# Swapping side chains on a minibinder for cyclopentanol dehydrogenase

The surface this binder covers on bacterial cyclopentanol dehydrogenase is a mix of helices and loops. The helices present aromatic, aliphatic and charged side chains, while the loops are rich in glycine and small polar residues.

Target sequence: MTGKLEGKIAIITGAATGIGSATAIQFITEGAKVFATDIKQPGEKLTPVIEGNDDSLRYEIMDIRDEEAWQASLKSCITIFGHPNVLINNAGALGSGKPVHEETVEGMKAALDSNVLGMFLGMKTIIPGMIELGGGAIVNVASVWGWSGVSNNVAYQTSKGAAVMLTKNAGVTYAPNNIRVNCLLPGYVDTPMSRGVTTEEATMLVNFTPLGRRAEPHEVAPMVVFLASDEASFVAAGNFMVDGGMAAL

Starting binder, 68 residues: SPYTPEQIASQQRALARVMQRLQVELAEIQRRKAAGESLPGDAKREDGIIFMLAHVSAHARHLERLAQ

Predicted structure:
Amino acid sequence: MTGKLEGKIAIITGAATGIGSATAIQFITEGAKVFATDIKQPGEKLTPVIEGNDDSLRYEIMDIRDEEAWQASLKSCITIFGHPNVLINNAGALGSGKPVHEETVEGMKAALDSNVLGMFLGMKTIIPGMIELGGGAIVNVASVWGWSGVSNNVAYQTSKGAAVMLTKNAGVTYAPNNIRVNCLLPGYVDTPMSRGVTTEEATMLVNFTPLGRRAEPHEVAPMVVFLASDEASFVAAGNFMVDGGMAAL
Amino acid sequence: SPYTPEQIASQQRALARVMQRLQVELAEIQRRKAAGESLPGDAKREDGIIFMLAHVSAHARHLERLAQ
Repeated sequence: MTGKLEGKIAIITGAATGIGSATAIQFITEGAKVFATDIKQPGEKLTPVIEGNDDSLRYEIMDIRDEEAWQASLKSCITIFGHPNVLINNAGALGSGKPVHEETVEGMKAALDSNVLGMFLGMKTIIPGMIELGGGAIVNVASVWGWSGVSNNVAYQTSKGAAVMLTKNAGVTYAPNNIRVNCLLPGYVDTPMSRGVTTEEATMLVNFTPLGRRAEPHEVAPMVVFLASDEASFVAAGNFMVDGGMAAL
Repeated sequence: SPYTPEQIASQQRALARVMQRLQVELAEIQRRKAAGESLPGDAKREDGIIFMLAHVSAHARHLERLAQ
């Protein structure tokens, strides 16, 4: 539906590719103003949309692990569009894949910095202004592996589990301020993160998914649109799987 | 379950072999990276293996539940 996000000013992290870029594109289609960020330059799908939508979509390099970078990006967003009333914490990183006894302190810290601290800094930076605005919506993108346990990959799993709990805490804490905070838990989605598998491995992954296929990023983005919109007015502190049924196994 | 106990056990063995192969390949990629000896494509393959192992591990847990 056109216009579900009219009047929304959104910061979206991890916007260069994958779910983040698909979300930015669909937000523009729905009438939002979008301040898109990543540590990387925009990918091929987002670049032409940036060039065609200068009045509603801006892209800036930002490292989510740096509090001063968040403050600078907020100031820039305010100057260009106004104070954001939507925050999409989508940026994140895979861990090393190692079990506890083989994981390094550096590897554990790296995953926590990207997937937890970065999300925390975004909320810390943006929430005070959302309170002054009288509300807002936040979507934290975790993973089904922050919900269901798997072997190994301790840093990633721990960090995504922390994101689930961070969402629950903020969702309860800021509900009185009309700020809705929800968690998205994607499963197998066709993104750069998942493309280093062989053809045989990809076949196995789709067989592990009850819907029998991987999702495209544009199939995940509509849930983010909904959670950010006023149609989700009673949706707070929730966990939303977009995983083809995987977590239900 | 539409599977017999024997079919579940066969799938469990197959997944265990896949997991072991991927873990060996991952360890070698990570050893090369730590030594400054990365090969072209190692970073992409590393990400793919880590992604794959999470899903294989989850499916192995599913099969364990079915076997009970």

The binder's second helix makes most of the contacts, and its first helix adds a few. All structures and effects here are computed predictions, with no experimental confirmation. Each round is compared with the baseline, meaning the best design so far.

## 1. M52F and A54M

In the binder's second helix, M52 rests against target E201, M204 and L205, and A54 touches target W145. Of the two designs, the variant is the better predicted binder, so both swaps carry forward.

F52 keeps the same partners, while M54 extends its contacts to target V150, N153 and Y156. Binder L15 loses target F208. Filling space around position 54 plausibly helps, though neither swap is tested alone.

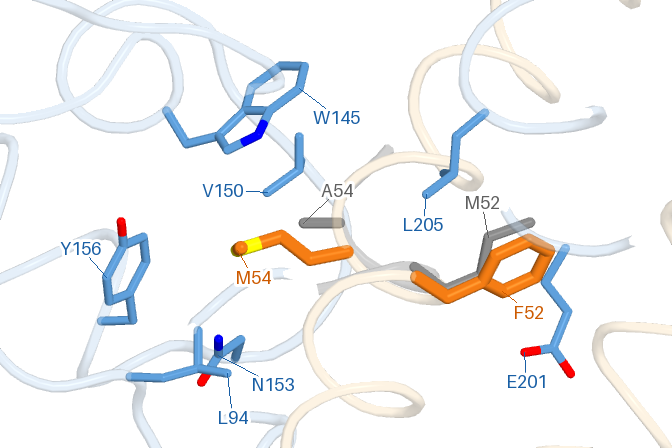
M52F and A54M, old side chains gray and new ones orange, with target residues including W145, Y156 and L205 in blue. Here and below, any dashes link polar atoms that lie close in one sampled model; some don't hold up in repeat predictions, and the text doesn't count them.

## 2. L15P and R65W

Binder L15, in the first helix, touches target M204, and R65, in the second, grazes target L249. This variant is predicted to underperform the baseline badly and is dropped.

P15 still reaches M204, but W65 has no lasting target contact. Proline lacks the backbone hydrogen-bond donor a helix uses, making it a likely culprit, although W65 may contribute.

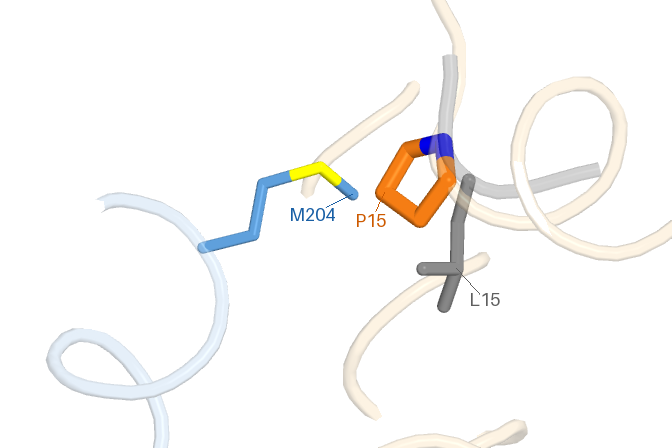
L15P beside target M204.

## 3. V56A and H62Y

In the second helix, V56 only brushes target L205, and H62 does the same to target L249. The predicted effect on binding is strongly favorable, and both swaps join the baseline.

Y62 settles against L249. A56 meets target F208, as do binder L15, F52 and H55. Alanine may let the helix sit closer while tyrosine covers more of the leucine, but their shares cannot be separated.

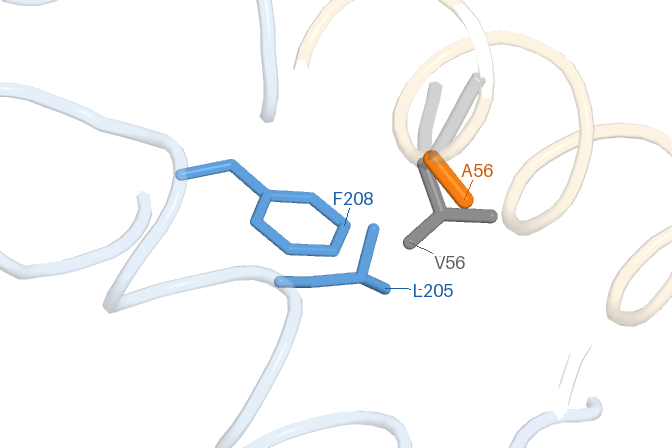
V56A with target L205 and F208.

## 4. M54E

Binder M54 sits among target W145, V150, N153 and Y156. With M54E, predicted binding weakens sharply, so methionine stays.

The variant cannot be placed reliably on the target, leaving no new contacts to read. Glutamate is close to methionine in length, which suggests the problem is burying a charge in a largely nonpolar pocket.

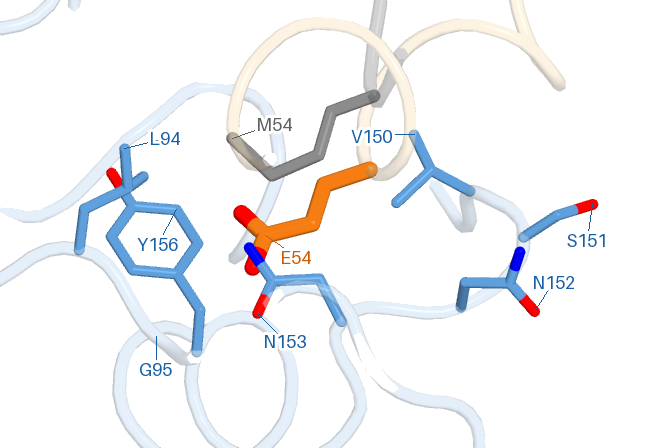
M54E laid onto the baseline pose, near target V150, N153 and Y156.

## 5. R21S and I50S

First-helix R21 skims target E201, and second-helix I50 lies against the target loop at L94, S96 and G97. Between baseline and variant, the prediction favors the baseline, which stands.

S21 makes no steady target contact, S50 only brushes target G95, S96 and N153, and binder L15 loses target M204. Poorer packing on the loop is a likely cost, though either swap could matter.

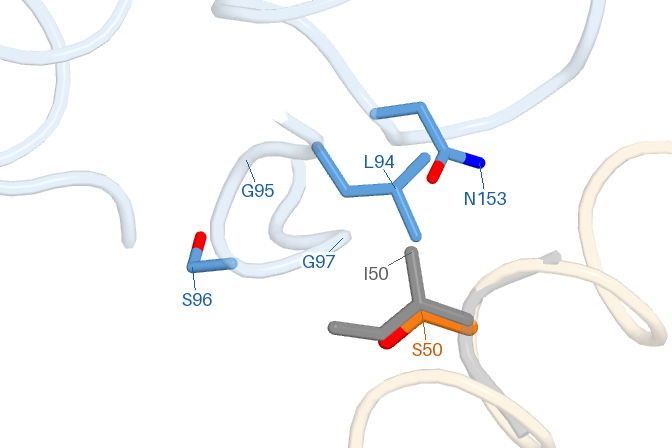
I50S with target L94, G95, S96, G97 and N153.

## 6. H55M

Second-helix H55 hydrogen-bonds to target W145 and nestles among that residue, L205, F208 and M246. The variant is predicted to perform about like the baseline, so histidine stays.

M55 keeps those neighbors and adds target Y188, but gives up the hydrogen bond. Extra packing may offset the loss, or the bond may contribute little.

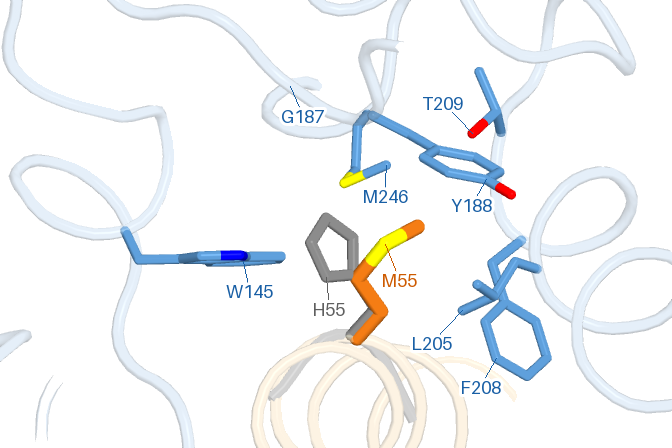
H55M among target W145, Y188, L205, F208 and M246.

## 7. I50A

Binder I50, which covers target L94, S96 and G97, now changes alone. The computed effect on binding is unfavorable, and isoleucine is kept.

A50 makes only glancing contact with S96 and G97. Alanine suits a helix well, so missing bulk is the likelier explanation, and that also fits the serine in round 5.

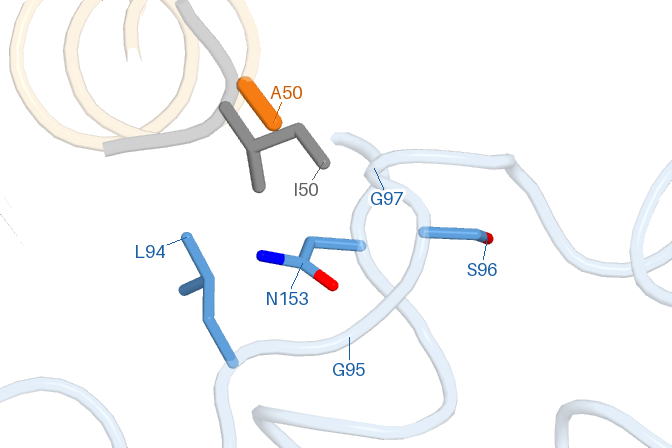
I50A beside target L94, S96 and G97.

## 8. V24A

First-helix V24 has no persistent contact with the target. With V24A, predicted binding holds roughly steady, and the baseline is unchanged.

A24 has no target partner either, so trimming this side chain probably removes nothing the interface uses.

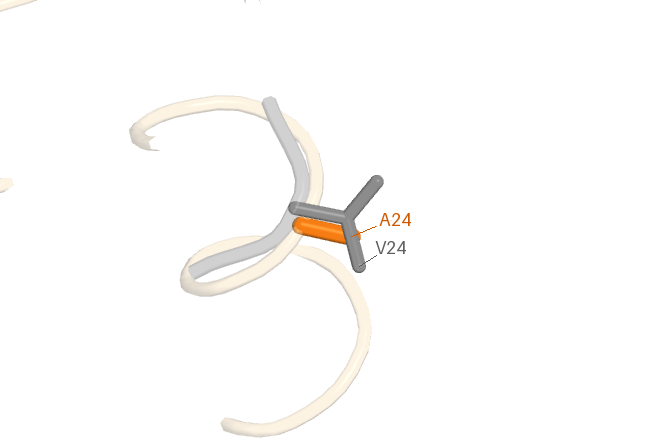
V24A, with no target residue close enough to draw.

## 9. F51K and S57F

In the second helix, F51 contacts target Y188, M193, S194 and L205, while S57 touches target S151 and hydrogen-bonds to its backbone. Of the two designs, the baseline is by far the better predicted binder and is retained.

No dependable bound arrangement emerges. Lysine would put a charge in a mostly hydrophobic patch, and phenylalanine would replace a small hydrogen-bonding group with a bulky ring. Either could be responsible.

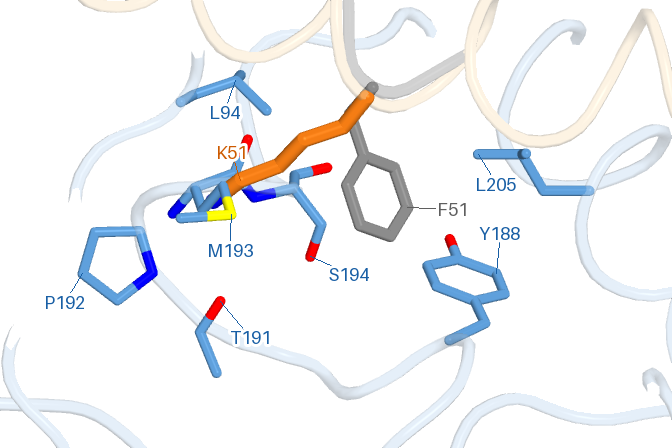
F51K laid onto the baseline pose, near target Y188, M193, S194 and L205.

## 10. D47E and R61Y

Also in the second helix, D47 leans on target L94, while R61 has no steady target partner. The variant is expected to underperform the baseline and is set aside.

E47 just grazes target L94, P192 and M193. Y61 gains a hydrogen bond to target S151, but binder S57 loses its packing there. The new bond may not repay the looser fit at both sites.

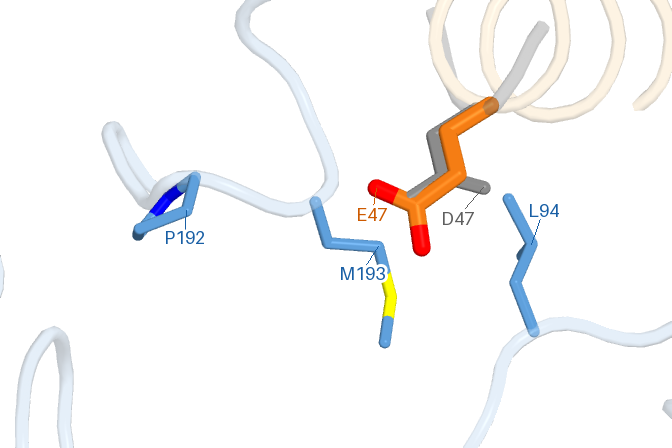
D47E with target L94, P192 and M193.

## 11. R45Q and M54D

Second-helix R45 hydrogen-bonds to the backbone of target G196 and forms a salt bridge with target E201. Binder M54 fills the pocket beside target W145 and Y156. The predicted effect is strongly unfavorable, and neither swap is kept.

The variant's placement is too uncertain to assign contacts. Aspartate probably repeats the buried-charge problem suggested by round 4, and glutamine cannot make the salt bridge.

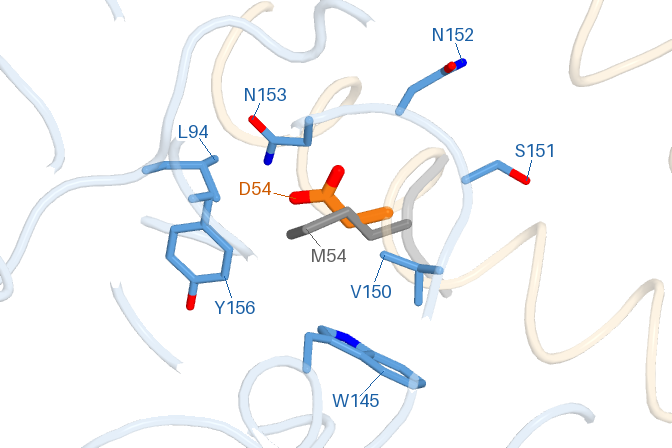
M54D laid onto the baseline pose, near target W145, V150, N153 and Y156.

## 12. Q23L and M54F

First-helix Q23 lightly touches target N152, and binder M54 contacts target W145, V150, N153 and Y156. With these swaps, modelled binding weakens greatly, so the baseline stands.

L23 has no steady target contact. F54 keeps methionine's partners and adds target Q157, and binder A58 gains target V150. However, binder S57 loses both its hydrogen bond and its packing with target S151. The rigid ring may displace the helix from that loop, though Q23L cannot be cleared.

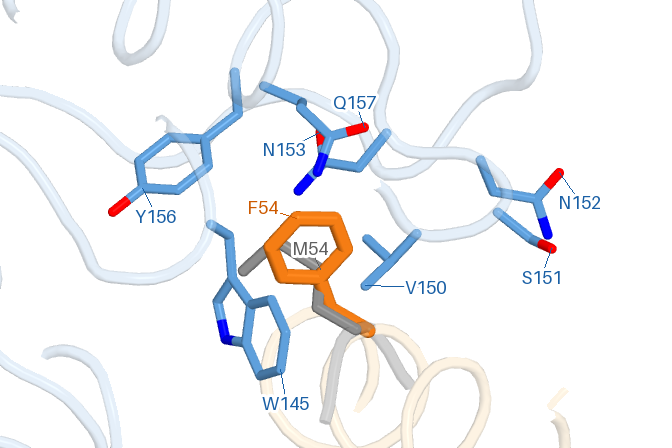
M54F among target W145, V150, S151, Y156 and Q157.

## 13. R45T

Binder R45, linked to the target's G196 backbone and E201 side chain, is swapped alone. The baseline is the better predicted binder of the two, and arginine stays.

T45 scarcely reaches G196 and appears too short to replace either link. Binder R21 picks up a salt bridge with E201, apparently without making up the difference.

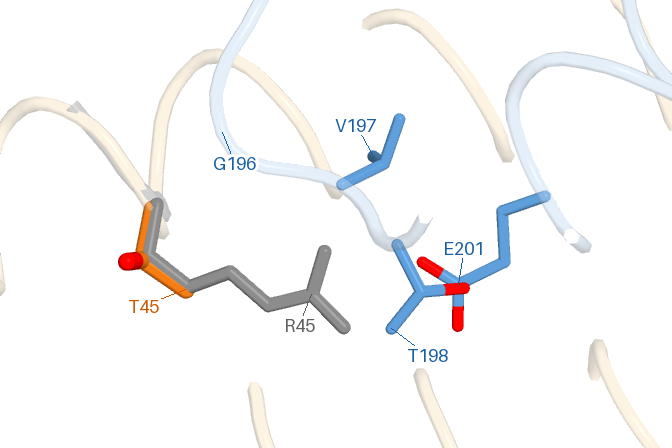
R45T with target G196, V197, T198 and E201.

## 14. R45W

The same arginine, spanning target G196 and E201, becomes tryptophan. The variant is predicted to fall far short of the baseline and is dropped.

It has no trustworthy docked position. Together with threonine, this suggests the site needs arginine's charge and flexible reach, which bulk cannot supply.

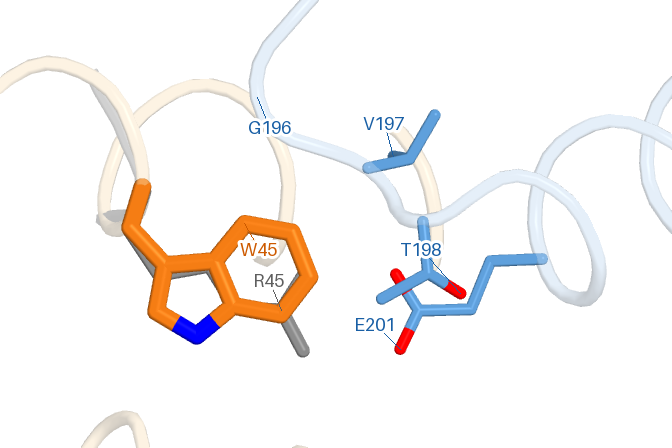
R45W laid onto the baseline pose, near target G196 and E201.

## 15. L22D

First-helix L22 rests against target E201. The predicted effect on binding is favorable, and L22D enters the baseline.

D22 puts a negative charge near E201, which should repel, so its own contact does not explain the result. Elsewhere, binder R21 gains a salt bridge with E201 and binder V18 meets target E200, while binder L15 loses target M204. The benefit may come indirectly, from a shift of the first helix.

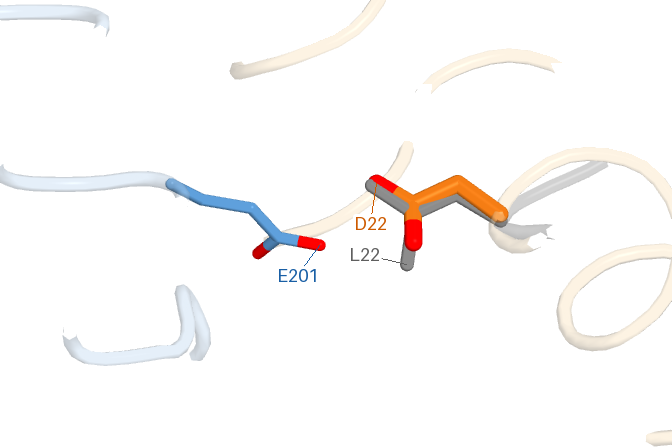
L22D beside target E201.

## The best design and what the target favors

The best design carries L22D, M52F, A54M, V56A and H62Y. It is predicted to bind far better than the start, with a confidently modelled interface.

Final sequence: SPYTPEQIASQQRALARVMQRDQVELAEIQRRKAAGESLPGDAKREDGIIFFLMHASAHARYLERLAQ

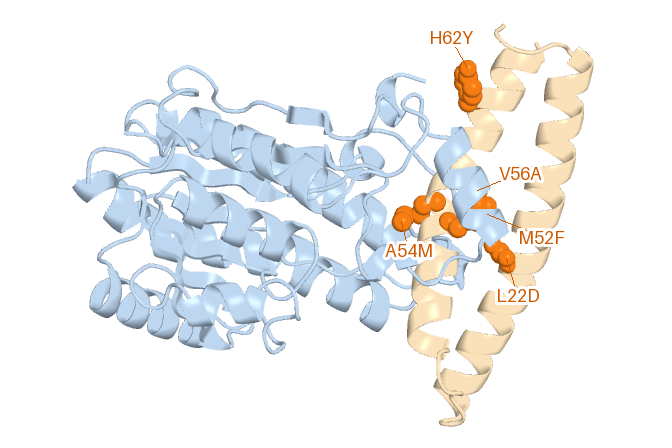
The final complex, with the target pale blue, the binder pale orange and side chains that differ from the start as orange spheres.

The predictions favor a largely hydrophobic face on the binder's second helix. Position 50 wants isoleucine's bulk against the target loop around L94, and position 54 does best with flexible, uncharged methionine beside target W145 and Y156. Aromatic F51 and F52 near target L205, small A56 at target F208 and Y62 on target L249 also look suitable, though the evidence for each comes from paired swaps. Binder position 55 accepts histidine or methionine.

Around that core, the predictions favor binder R45 bridging target G196 and E201, aspartate over leucine at binder position 22, and probably a small hydrogen-bonding residue at 57 facing target S151. They argue against shrinking binder I50, replacing R45 or putting an acid at 54. More tentatively, avoid a large ring at 54 or 57, lysine at 51 and proline within the first helix.